The binder covered a surface of the archaeal large ribosomal subunit protein uL13 made of several helices, short strands and loops, where nonpolar patches lie among charged side chains. The binder itself was a helical miniprotein of 91 residues.

Target sequence: MIIDATNHILGRTASIVAKKALLGEEIIIINCEKIIISGPKKFNEKRYIQRKNRGDPHHGPYFPKTPDRILRRAIRGMLPYDKEHGRKALKRVKCYMGVPDNIKDKKIEKIENSFNRLKTLNQQELIKISRKLGAKI

Starting binder sequence: MKEILNRMIDAAEEYIKLALKDHKKDAKKFRKKLKKIRKETPITDVLVRLFFLFMYIQEKYPDDGKADQPTRKFFFLFFEFQEKAAEEELQ

All structures and outcomes here were computed rather than measured, with each edit's effect inferred from how a predicted interface was rated.

At the start, binder helix 3 lay against target F63, I70, I129 and L133, while helix 4 ran from target Y81 past G77 and M78 toward T120. Every edit was made in the binder, on the best design so far.

## Trial 1: F51->W + F52->M

In helix 3, F51 grazed target I70, while F52 nestled among target F63, I70, I129 and L133. The variant scored below the start and was dropped. It had no reliable pose, so contacts could not show whether added bulk or the lost ring mattered.

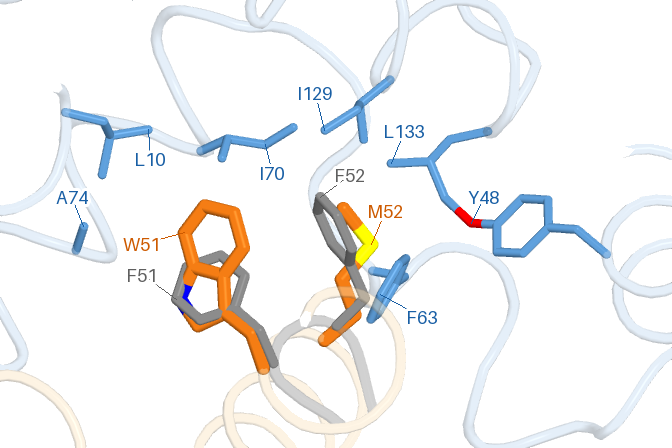
F51->W + F52->M near target F63, I70 and L133, with old side chains gray, new ones orange and target residues blue. Each close-up shows one of several predicted models, with close polar atoms joined by dashes; the text goes by what most predictions agree on, which may be fewer bonds.

## Trial 2: F52->Y + F75->K

F52 occupied that nonpolar patch, and F75 in helix 4 covered target A74, G77 and M78. Together the edits were expected to hurt. No dependable pose emerged, but burying either a hydroxyl or a charge could be costly.

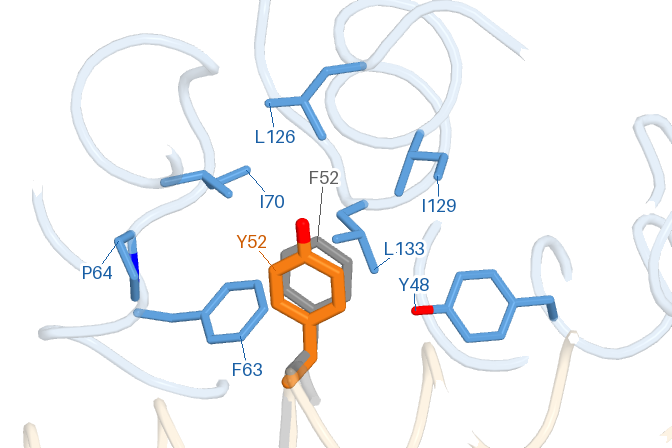
F52->Y, overlaid on the earlier pose, near target F63, I70 and L133.

## Trial 3: E89->V + L90->K

At the end of helix 4, E89 rested on target T120 and L90 brushed target R117. Predicted binding hardly changed, and the start was retained. V89 touched target K119 and T120, K90 had no steady partner, and binder F52 lost target F63. This end of the helix seemed tolerant.

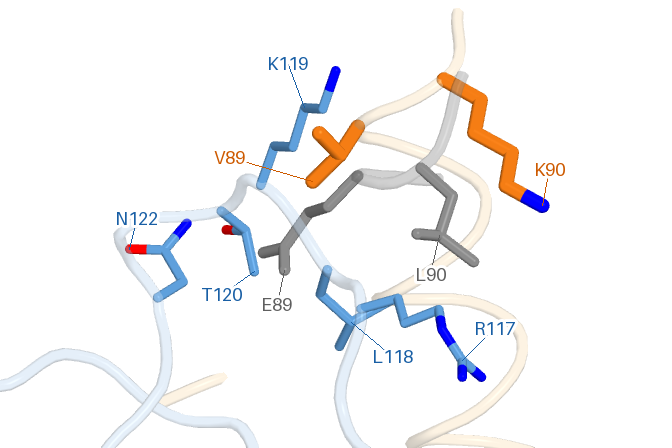
E89->V + L90->K beside target R117, K119 and T120.

## Trial 4: E83->D + E89->A

These helix 4 glutamates lay against target R12 and T120, respectively. Shortening both scored about level with the start, and neither edit was kept. The pose was too uncertain to explain why.

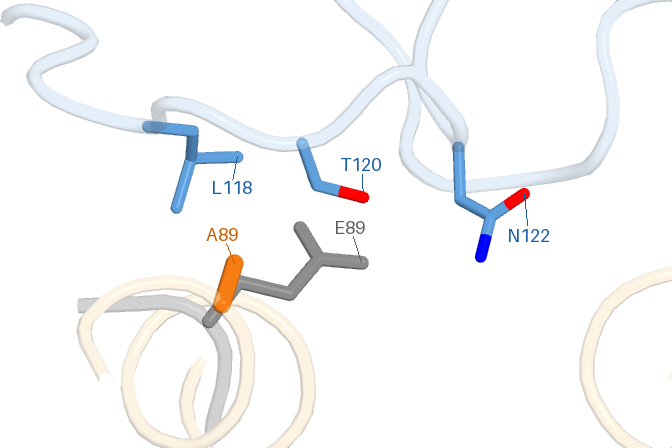
E89->A near target L118, T120 and N122.

## Trial 5: D68->P + F76->A

In helix 4, D68 hydrogen-bonded to the backbone of target Y81 but sat beside the like charge of target D82, while F76 touched target M78. The pair was computed to be roughly neutral and was set aside. Relief of repulsion might have offset lost packing, though no trustworthy pose supported this.

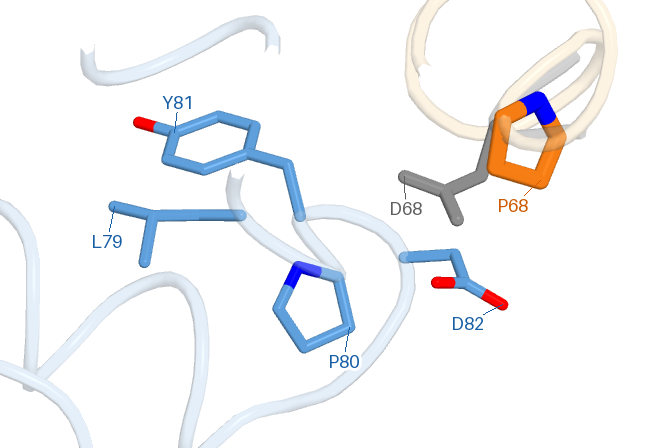
D68->P beside target P80, Y81 and D82.

## Trial 6: F52->M + A85->I

F52 spanned the patch around target I70, whereas A85 in helix 4 had no steady contact. The variant was predicted to bind about as well as the start, which stayed in place. M52 retained only target L133, and I85 reached target S38. That new packing may have compensated, or methionine may simply have been adequate.

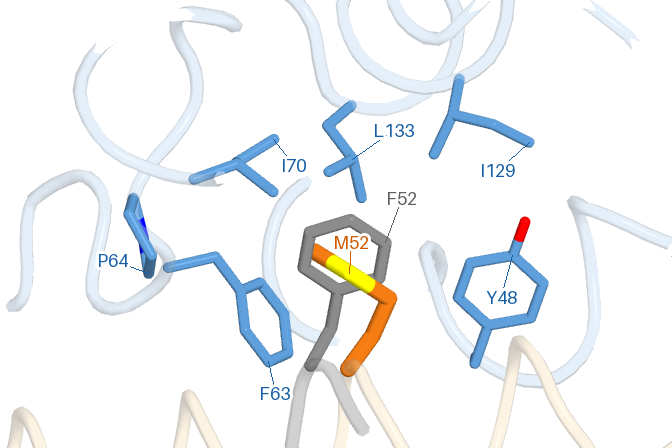
F52->M near target F63, I70 and L133.

## Trial 7: E89->A

E89, which leaned on target T120, was edited alone. The result scored neither clearly above nor below the start and was not adopted. A89 touched target L118, and binder E83 lost target R12. The charge at binder position 89 appeared dispensable.

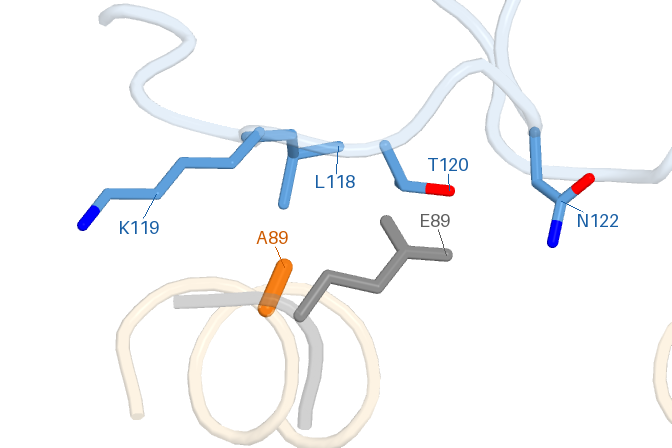
E89->A beside target L118, K119 and T120.

## Trial 8: Y56->A + F75->Q

Y56 in helix 3 pressed against target F63, and F75 against target A74, G77 and M78. Replacing both rings was computed to be unfavorable. Lost nonpolar packing was a plausible cause, but the pose was unreliable and neither edit was isolated.

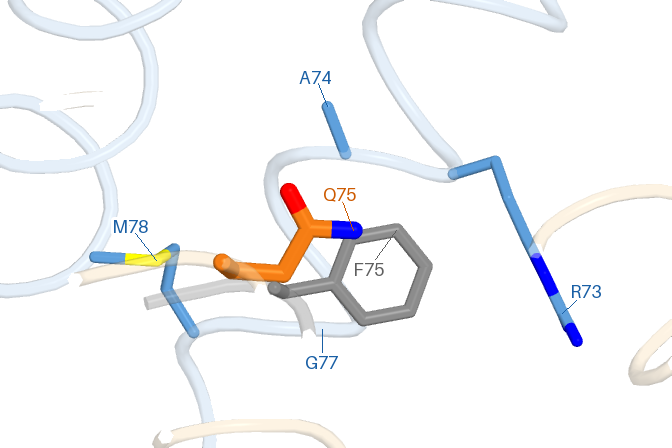
F75->Q near target A74, G77 and M78.

## Trial 9: D45->S + D68->I

D45 in helix 3 skimmed target P40 and F43, and D68 bonded to target Y81 next to the acidic D82. This variant was predicted to bind better and became the best design so far.

S45 had no steady contact, while I68 lay against target P80, Y81 and D82. The pose shifted: binder T44 gained a hydrogen bond to the backbone of target G39, binder T71 gained one to target Y81, and binder F51 met target A74. Exchanging charge repulsion for packing may have helped, although either edit could have contributed.

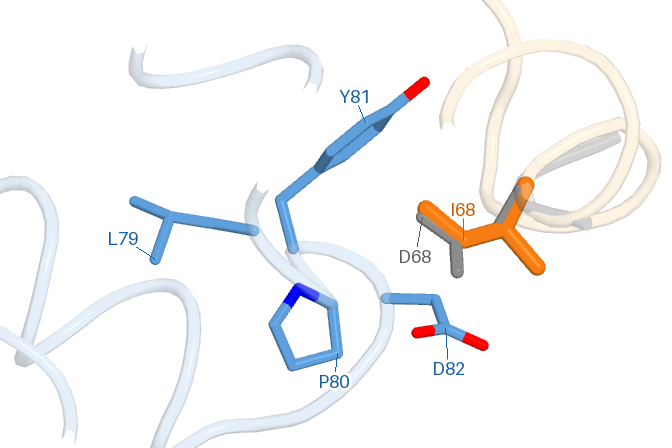
D68->I beside target P80, Y81 and D82.

## Trial 10: P42->K + F52->A

P42, in a binder loop, lightly touched target P40, and F52 now rested on target I70 and L133. The pair scored below the best design so far. No firm pose was available; alanine may have left the patch uncovered, or losing proline may have loosened the loop.

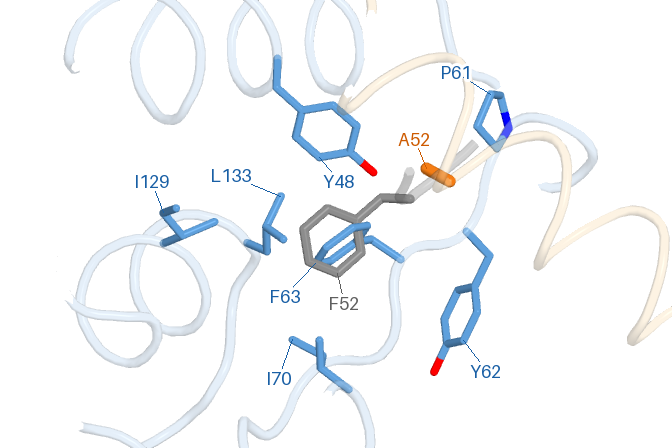
F52->A near target F63, I70 and L133.

## Trial 11: I43->Q

In the same loop, I43 lay against target K42. With glutamine there, the design was predicted to bind more weakly. Its new contacts could not be assigned, but this single edit suggested a preference for a nonpolar side chain, which can pack along the hydrocarbon part of a lysine.

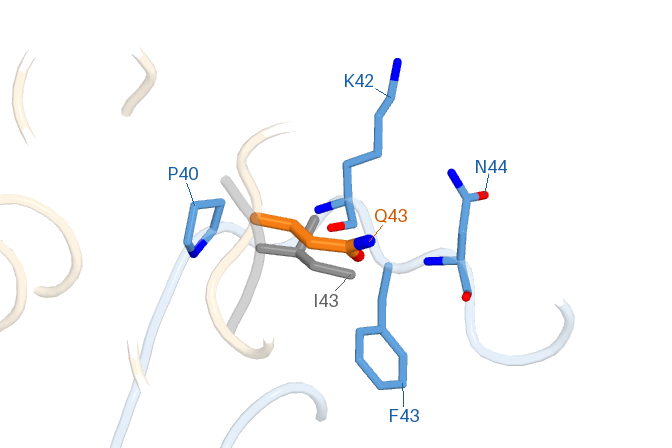
I43->Q, overlaid on the earlier pose, near target P40, K42 and F43.

## Trial 12: F52->V + T71->N

F52 contacted target I70 and L133, and T71 in helix 4 both touched and hydrogen-bonded to target Y81. The combination was expected to hurt. In a shifted pose, V52 met target F63 and L133, while N71 only grazed target G77. Binder T44 also lost its bond to target G39. Valine's shorter reach, the missing hydrogen bonds or both could have been responsible.

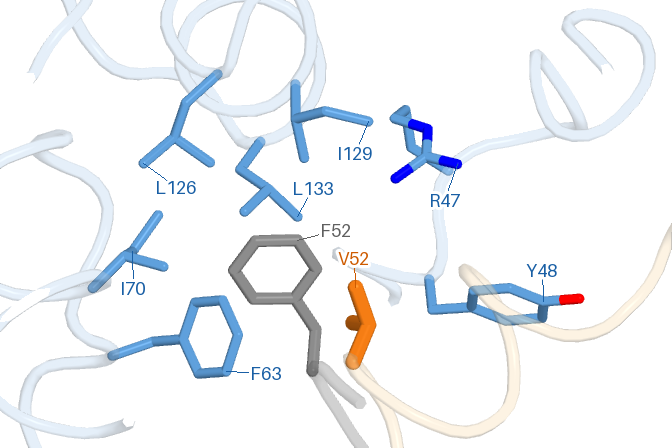
F52->V near target F63, I70 and L133.

## Trial 13: T44->Q + F75->E

T44 in helix 3 touched target I37 and bonded to the backbone of target G39, while F75 covered target A74 and G77. The variant scored far below the best design so far and lacked a credible pose. Glutamine may have been too long for the backbone bond, and glutamate is poorly suited to a nonpolar surface.

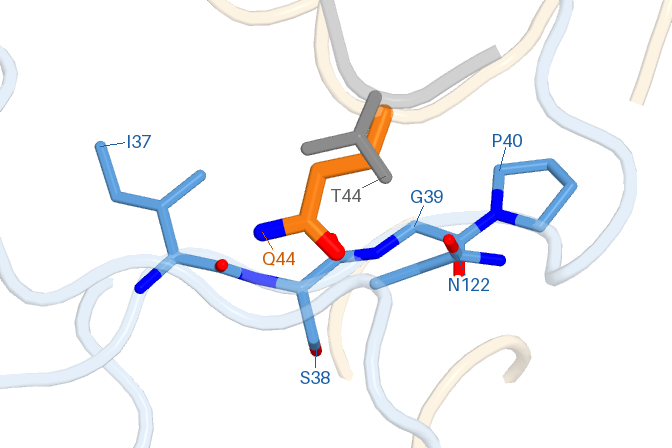
T44->Q, overlaid on the earlier pose, near target I37, G39 and N122.

## Trial 14: Q58->L

Q58 in helix 3 made only glancing contact with target R73 and Y81. The leucine variant was predicted to bind far more tightly, and the edit was carried forward.

L58 settled against target R73. Binder T44, F52 and M55 gained target N122, L126 and F63, respectively, although some contacts disappeared, including the salt bridge from binder E59 to target R73. Arginine has a hydrocarbon stem beneath its charged tip, and leucine probably covered that stem better than glutamine had.

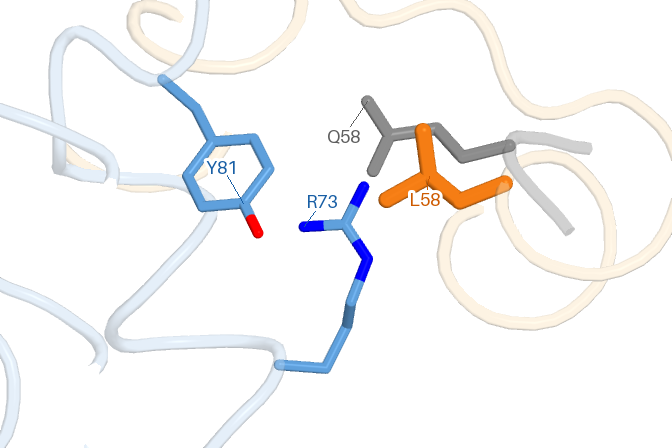
Q58->L beside target R73 and Y81.

## Trial 15: R72->L

R72 in helix 4 hydrogen-bonded to the backbone of target M78 and lay along target L79 and P80. Its replacement was computed to be highly unfavorable. The pose was uncertain, but leucine lacks both arginine's reach and its side-chain hydrogen-bond donors, which likely mattered here.

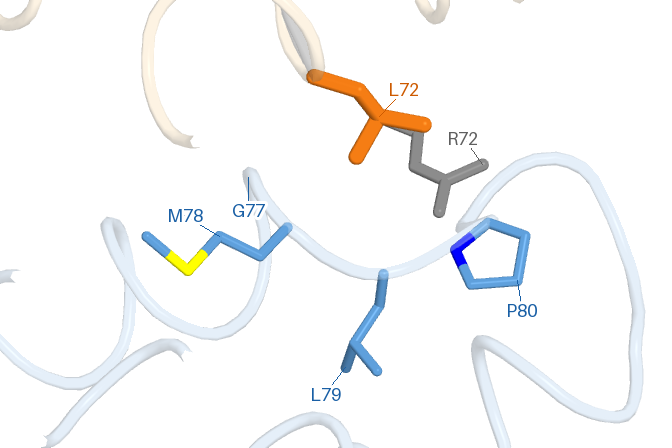
R72->L, overlaid on the earlier pose, near target M78, L79 and P80.

## Trial 16: T41->I + E89->A

Loop residue T41 touched target F43, while E89 now bonded to target T120 and rested on target L121. The pair was expected to help, and both edits were kept.

I41 packed against target Y48 and hydrogen-bonded to it through the binder backbone. Binder E40 also bonded to that tyrosine, and A89 stayed on target L121. Since E89->A alone had been neutral, the loop edit was the likelier cause, though that comparison came from an earlier design.

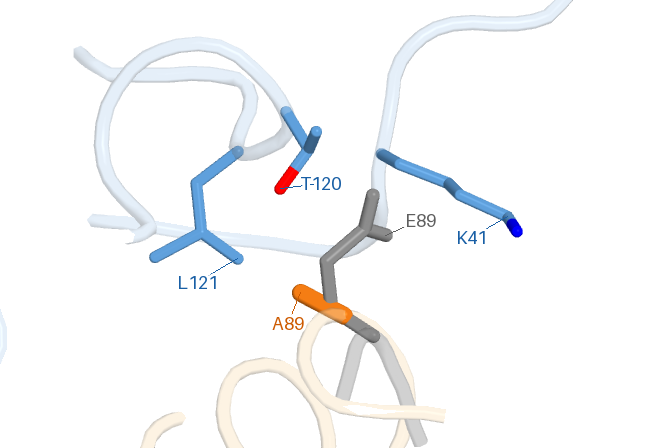
E89->A near target K41, T120 and L121.

## Trial 17: V48->L + I68->L

V48 in helix 3 sat against target I37 and I129, and I68 against target Y81 and D82. The variant was predicted to bind far worse and was discarded. It gave no dependable pose. Both edits preserved nonpolar character, so size or branching probably mattered at one or both sites.

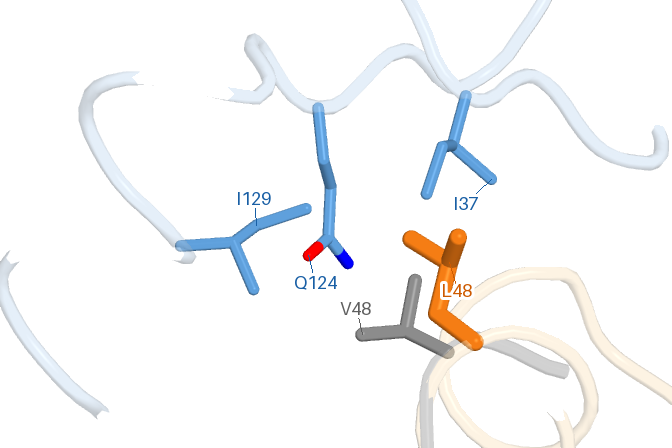
V48->L, overlaid on the earlier pose, near target I37, Q124 and I129.

## The final design

The overall best came from trial 16. It carried T41->I + D45->S + Q58->L + D68->I + E89->A and scored far above the start, with a confidently predicted interface.

Final binder sequence: MKEILNRMIDAAEEYIKLALKDHKKDAKKFRKKLKKIRKEIPITSVLVRLFFLFMYILEKYPDDGKAIQPTRKFFFLFFEFQEKAAEEALQ

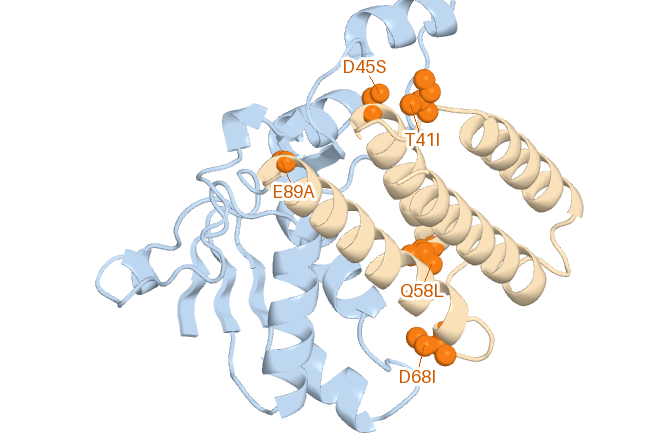
The final complex, with the target pale blue, the binder pale orange and side chains that differ from the start as orange spheres.

## What this target wants

The predictions favored a nonpolar face on binder helix 3: compact V48 against target I37 and I129, a large side chain at 52 among target F63, I70 and L133, and leucine at 58 against target R73. On helix 4, they favored isoleucine at 68 beside target Y81 and D82, arginine at 72 reaching the backbone of target M78, and phenylalanine at 75 over target A74 and G77. Binder I41 and I43 covered target Y48, while the short, polar binder T44 bonded to target G39 and N122.

Single edits supported binder I43, L58 and R72 most directly; the other preferences rested on paired edits. Binder position 89 tolerated several side chains. The predictions argued against making position 43 polar or trading R72 for leucine and, less certainly, against small residues at 52, polar or charged ones at 75, and reshaping the side chains at 44, 48 and 68.